Nanobody contacts along a helix of lactoylglutathione lyase

A leucine stands out from a surface helix of the target, lactoylglutathione lyase, as a bulky nonpolar side chain among small alanines. An aspartate and an arginine on the same helix give this patch charged borders.

The target sequence is: MDLLINIDVDDLAAATDFYRRAFGLRVGRRLGEGVQELLGASSPIYLLHKAAGTAAAGGAGALTTRNYRRHWTPVHIDLVVADVDLAAARALAAGAQAEGAVEDFAWGRLARFADPFGHGFCLVQFIGRGYDEIADGQAEG

The binder is a nanobody, and its starting sequence is: QLQLVESGGGLVQAGGSMRLSCAASRNIEEYIMGWHRQAPGKQRELVAKIVVDLIRYADSVKGRFTISRDNTKNTVYLQMNSLKVEDTAVYYCAAVDYETGKSYWGQGTQVTVSS

Residues are numbered sequentially along each chain, not by an antibody convention. All structures and binding effects described here are computed predictions, not measurements.

The leucine is target L92, and in the starting model the binder meets it with CDR2: V52 rests against target A89 and L92, and L54 against target L92 and A98. Further along the helix, binder V51 lies on target D85 and A89, while binder K49 forms a salt bridge with D85. CDR1 contributes I32, which covers target D85, L86 and A89, and CDR3 contributes Y98, which lies along target A89, R90 and A93. Each step below applies a set of edits to the best design so far, called the parent.

The first step combines I32->V and E99->D, and the predicted complex appears less stable than the parent's. Each edit shortens a side chain by one carbon. Binder E99 only grazes target R90, whereas I32 fits against target D85, L86 and A89, so poorer packing at position 32 is the likelier cause. The variant has no reliable binding geometry, however, and the starting design remains the parent.

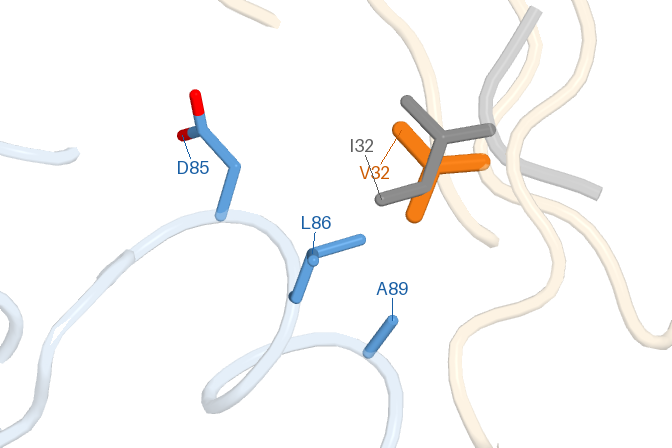
Binder edit I32->V beside target D85, L86 and A89, with the old side chain in gray, the new one in orange and the target residues in blue. The close-ups each come from a single predicted structure, whose polar contacts are dashed; the text counts only contacts that most of the models share.

The binder bearing K49->E and R56->Q, both in CDR2, is predicted to engage the target less tightly than the parent does. Glutamine removes a positive charge that sits close to target R109, which might be expected to help. Glutamate, though, replaces the salt-bridge partner of target D85 with a charge that should repel it. That reversal plausibly outweighs any relief, although the new side chains cannot be placed with confidence.

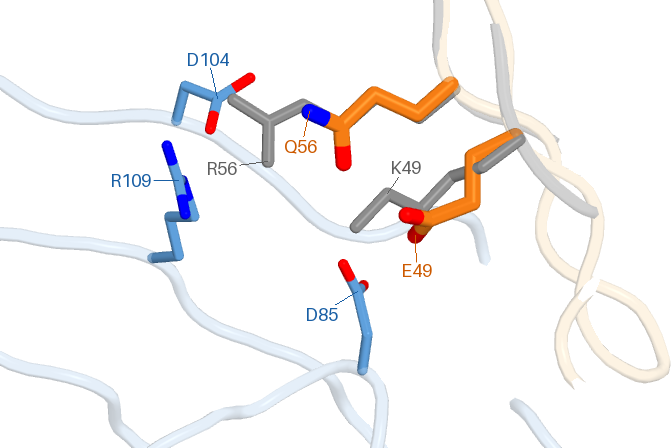
Binder edits R56->Q and K49->E, overlaid on the parent's pose, with target D85, D104 and R109.

With E30->N, V96->F and E99->V, the modelled interaction suffers. All three positions are peripheral: binder E30 in CDR1 has no consistent contact, while V96 and E99 in CDR3 just reach target L86 and R90, respectively. No dependable arrangement emerges for the variant. A phenylalanine ring may crowd the base of CDR3, but the parent's contacts do not explain the loss.

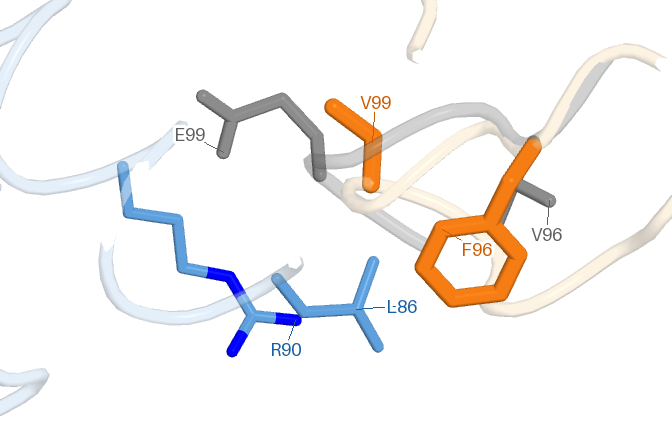
Binder edits E99->V and V96->F, overlaid on the parent's pose, with target L86 and R90.

Judged against the parent, I32->A, D53->N and D97->Y together confer diminished predicted binding. The two binder aspartates lie at the margin, D53 near target L92 and D97 near target L86. Alanine, by contrast, strips away most of a side chain that covers target D85, L86 and A89. Lost nonpolar contact is a reasonable inference, but the docking is uncertain and the bulky new tyrosine could also contribute.

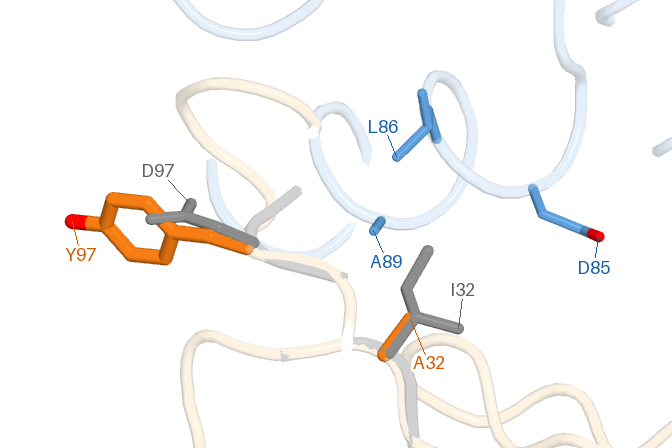
Binder edits I32->A and D97->Y, overlaid on the parent's pose, with target D85, L86 and A89.

The edits I32->V, D97->N and E99->D, when placed in the parent, shift computed binding unfavorably. This repeats the first step and also neutralizes binder D97, at the edge of target L86. The added amide does not restore a well-defined complex, and the shortened side chain at position 32 is again the main suspect.

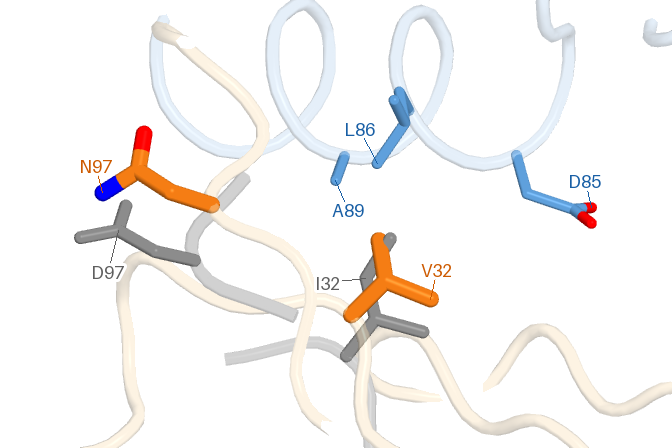
Binder edits I32->V and D97->N beside target D85, L86 and A89.

Predicted affinity following V52->L and Y98->L turns out lower. In the parent, binder Y98 spreads over target A89, R90 and A93 and makes a backbone hydrogen bond with R90. Alanines leave a shallow surface that a flat ring can cover well and a branched leucine probably cannot. The other edit reshapes the contact with target A89 and L92, and without a trustworthy model of the variant the two effects cannot be separated.

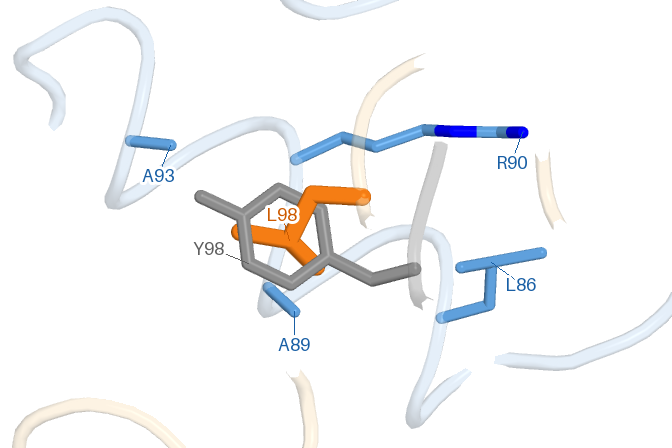
Binder edit Y98->L beside target L86, A89, R90 and A93.

Carrying V51->Y, V52->Y and Y98->D, the modelled complex appears less stable than the parent's. All three original side chains converge on target A89. The edits put two large rings where compact valines sit and exchange the CDR3 ring for a small carboxylate, which is costly to bury against alanines. Crowding, lost nonpolar contact or both could explain why the variant finds no clear seat.

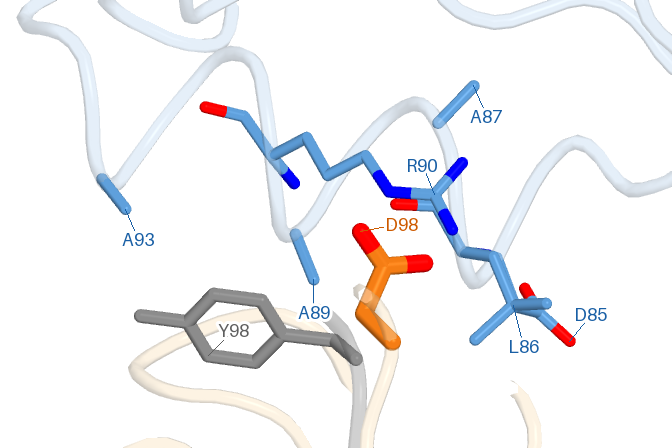
Binder edit Y98->D, overlaid on the parent's pose, with target residues including A89, R90 and A93.

The binder bearing V51->P, E99->D and K102->A is expected to hold the target less tightly than the parent does. Binder K102 makes no lasting contact and E99 only a marginal one, which leaves V51, on target D85 and A89, as the only firm contact altered. Proline restricts the backbone and removes an amide hydrogen, so it may distort CDR2, although the variant's placement is too doubtful to show this. The starting design is still the parent.

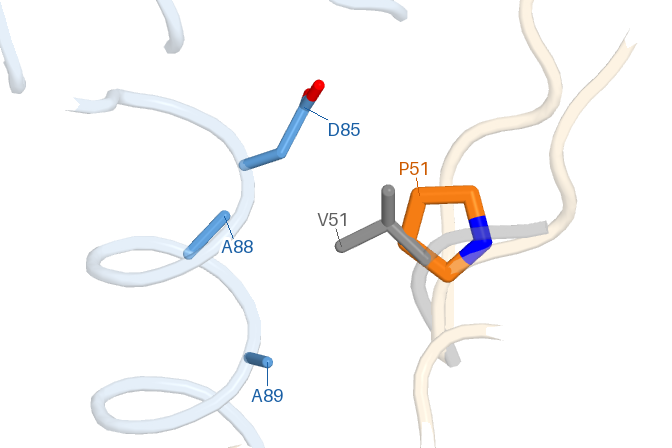
Binder edit V51->P, overlaid on the parent's pose, with target D85, A88 and A89.

With V52->I and G101->E, the predicted interaction benefits. Isoleucine keeps valine's branching and its contacts with target A89 and L92, and extends them to A93. In CDR3, where glycine scarcely reaches target L86, glutamate lies against that leucine and forms a salt bridge with target R90. Binder R56 also gains a salt bridge with target D85 and a contact with V102. Wider nonpolar coverage and better charge pairing probably both help, though neither edit is tested alone. Both are carried forward in the new parent.

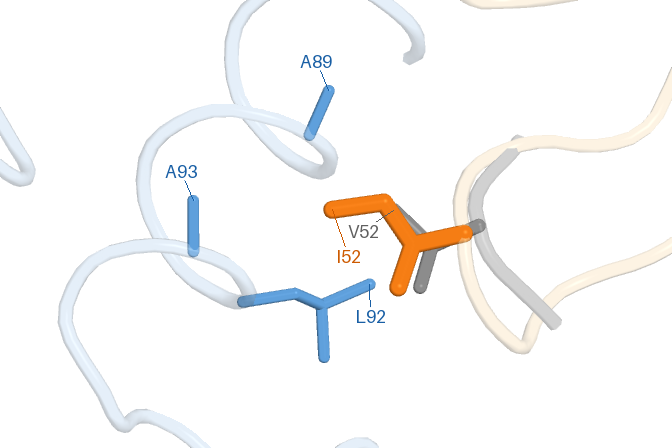
Binder edit V52->I beside target A89, L92 and A93.

Judged against this parent, I32->V and I52->L confer greatly diminished binding in the prediction. Both edits look conservative, but they alter two side chains that share target A89: one loses a carbon near D85 and L86, and the other moves its branch point near L92 and A93. The binder no longer docks convincingly, which suggests that shape matters here as well as hydrophobicity.

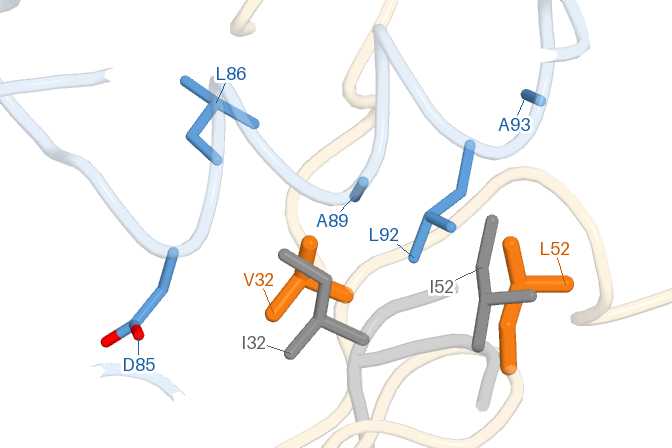
Binder edits I32->V and I52->L beside target D85, L86, A89, L92 and A93.

Placed in the parent, V51->L, R56->K and V96->F shift predicted binding sharply for the worse. Binder V51 now fits against target D85, A88 and A89, where a longer leucine may lack room. Binder R56 forms salt bridges with target D85 and D104, and lysine keeps its charge but not its broad guanidinium group. The phenylalanine near target L86 recurs from an earlier unfavorable step. With the variant's geometry unresolved, any of the three could be responsible.

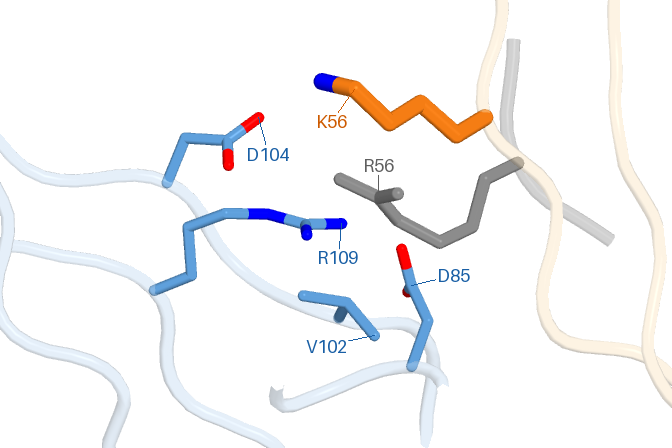
Binder edit R56->K beside target D85, V102, D104 and R109.

Computed affinity following I52->Y and R56->H turns out essentially unchanged. Tyrosine retains target L92 and A93 but gives up A89. Histidine loses arginine's salt bridges, yet lies against target V102 and D104, hydrogen-bonds to D104 and avoids the like-charge encounter with R109. Meanwhile binder L54 gains target A101 and V102, and binder V51 loses target D85 and A88. The gains and losses seem to cancel, so a ring can fit at position 52 and arginine is dispensable at 56, at least in this pairing. The parent is retained.

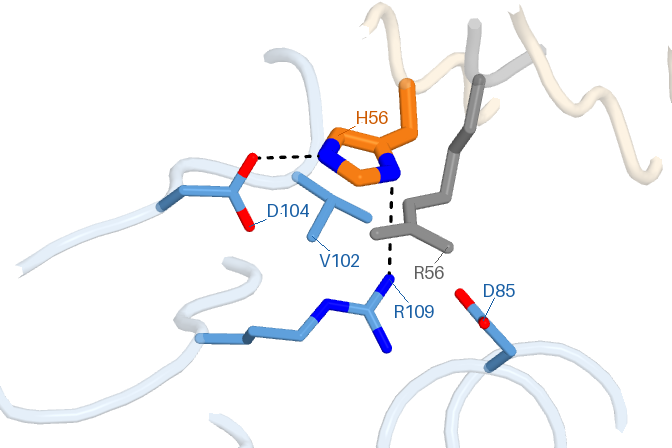
Binder edit R56->H beside target D85, V102, D104 and R109.

Carrying I32->L, K49->H and Y98->H, the predicted complex appears far less stable than the parent's. Leucine changes the shape presented to target D85, L86 and A89. Histidine, shorter than lysine and mostly neutral, is unlikely to preserve the salt bridge from position 49 to target D85, and at position 98 it offers target A89 and A93 a smaller, more polar ring. These remain inferences, since the variant has no credible bound arrangement.

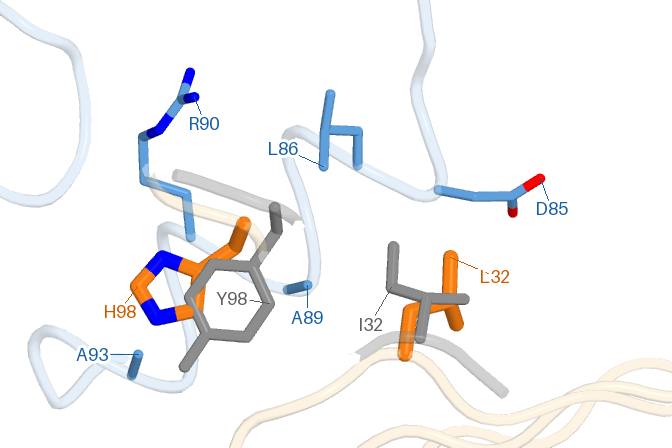
Binder edits Y98->H and I32->L beside target D85, L86, A89, R90 and A93.

The binder bearing D53->V, E99->V and S103->E is predicted to engage the target more tightly than the parent does. Binder D53 hardly meets target L92, whereas valine settles against it, giving the leucine a nonpolar neighbor in place of a charged one. In CDR3, V99 stays marginal to target R90 and E103 makes no steady contact. Binder R56 comes to rest on target R109 and loses its links to D85 and V102. The new contact with L92 is the most plausible source of the gain, though it is not isolated, and all three edits pass into the parent.

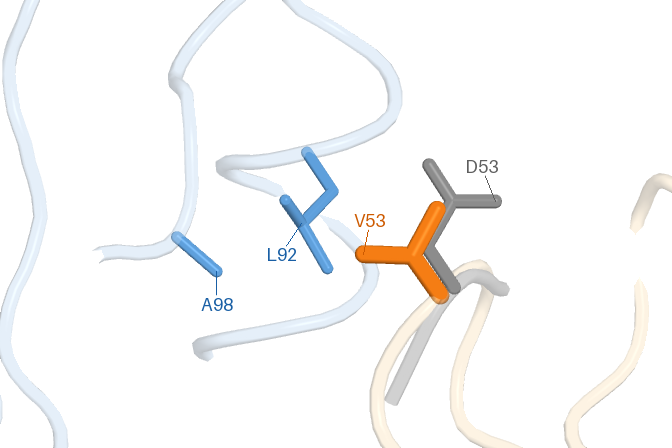
Binder edit D53->V beside target L92 and A98.

With E29->Q, M33->L and D97->N, the modelled interaction improves. Neither CDR1 position holds a contact with the target before or after, and position 97, out of steady contact in this parent, only brushes target L86 as asparagine. The contacts therefore do not explain the gain, which may reflect the removal of two negative charges or a change in loop support. The variant becomes the parent. Like E99->V, D97->N first appears in an unfavorable combination, which shows how little a group's outcome can say about one member.

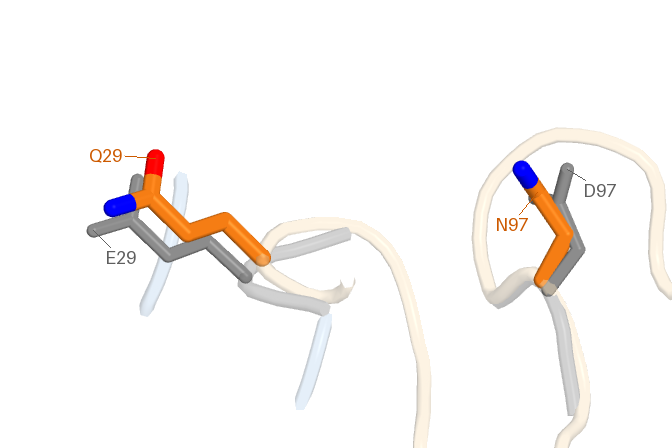
Binder edits D97->N and E29->Q, with no target residue near enough to be drawn.

Relative to the parent, L54->N and R56->S confer much weaker predicted binding. Binder L54 spans target L92 and the loop residue A98, a nonpolar surface that an amide suits poorly. Serine gives up the salt bridge from binder R56 to target D104 and is probably too short to substitute a hydrogen bond as histidine does. The variant cannot be positioned reliably, so either loss may dominate.

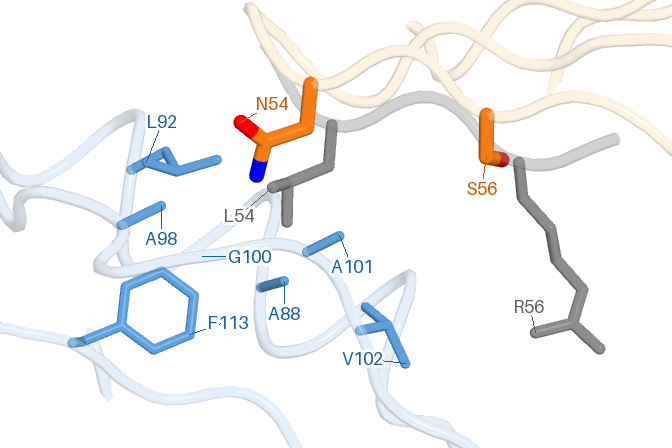
Binder edits L54->N and R56->S with target residues including L92, A98, V102 and F113.

The edits I32->L, L54->F and R56->S, when placed in the parent, shift computed binding steeply downward. Position 54 stays nonpolar this time, yet again no secure docking results. The ring may be too large for the space by target L92 and A98, but the other two edits each recur from strongly unfavorable steps, so phenylalanine itself cannot be judged.

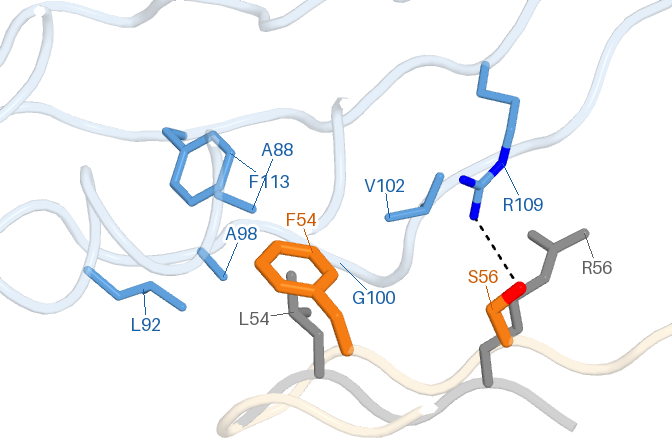
Binder edits L54->F and R56->S with target residues including L92, A98, V102 and R109.

Predicted affinity following I52->T and N97->Q turns out much lower. Binder I52 covers target A89, L92 and A93, whereas the smaller, polar threonine keeps only a glancing contact with L92. Glutamine at position 97 loses just a faint contact with target L86. The loss of nonpolar packing at position 52 is therefore the likelier cause, and the parent stands.

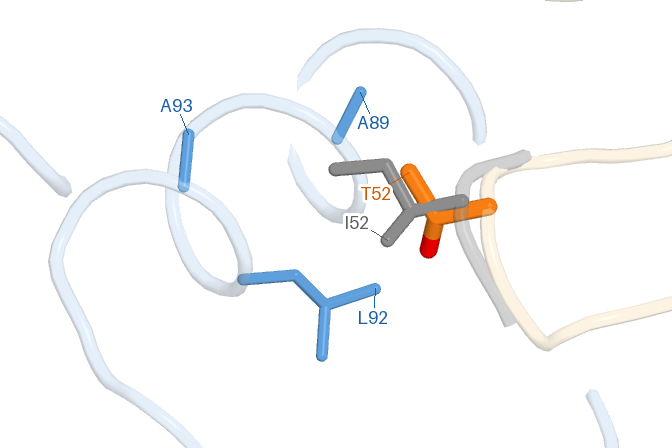
Binder edit I52->T beside target A89, L92 and A93.

The best design overall thus carries E29->Q, M33->L, V52->I, D53->V, D97->N, E99->V, G101->E and S103->E. It is predicted to bind far better than the starting design, although its interface is modelled with only moderate confidence.

Its sequence is: QLQLVESGGGLVQAGGSMRLSCAASRNIQEYILGWHRQAPGKQRELVAKIVIVLIRYADSVKGRFTISRDNTKNTVYLQMNSLKVEDTAVYYCAAVNYVTEKEYWGQGTQVTVSS

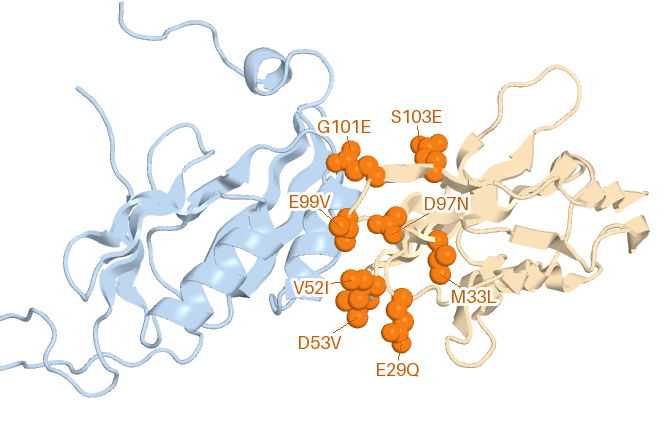
The whole final complex, with the target in pale blue, the binder in pale orange and the side chains that differ from the start as orange spheres.

The predictions favor a binder that covers the target helix with closely fitted nonpolar side chains: I32 and V51 near target D85 and A89, I52, V53 and L54 around target L92, and the ring of Y98 across target A89, R90 and A93. Around this center they favor complementary charges, with binder K49 opposite target D85 and binder E101 opposite target R90. Position 56 appears to need a polar side chain that reaches target D104, either arginine or, alongside tyrosine at 52, histidine.

Because the edits come in groups, the cautions are less certain for any single position. The predictions weigh against shortening or rebranching binder I32, placing proline or bulkier residues at 51, putting small polar residues at 52, 54 or 56, and replacing K49 or Y98. They favor keeping those contacts while extending nonpolar coverage around target L92 and A93 and pairing the charges at the edge of the patch.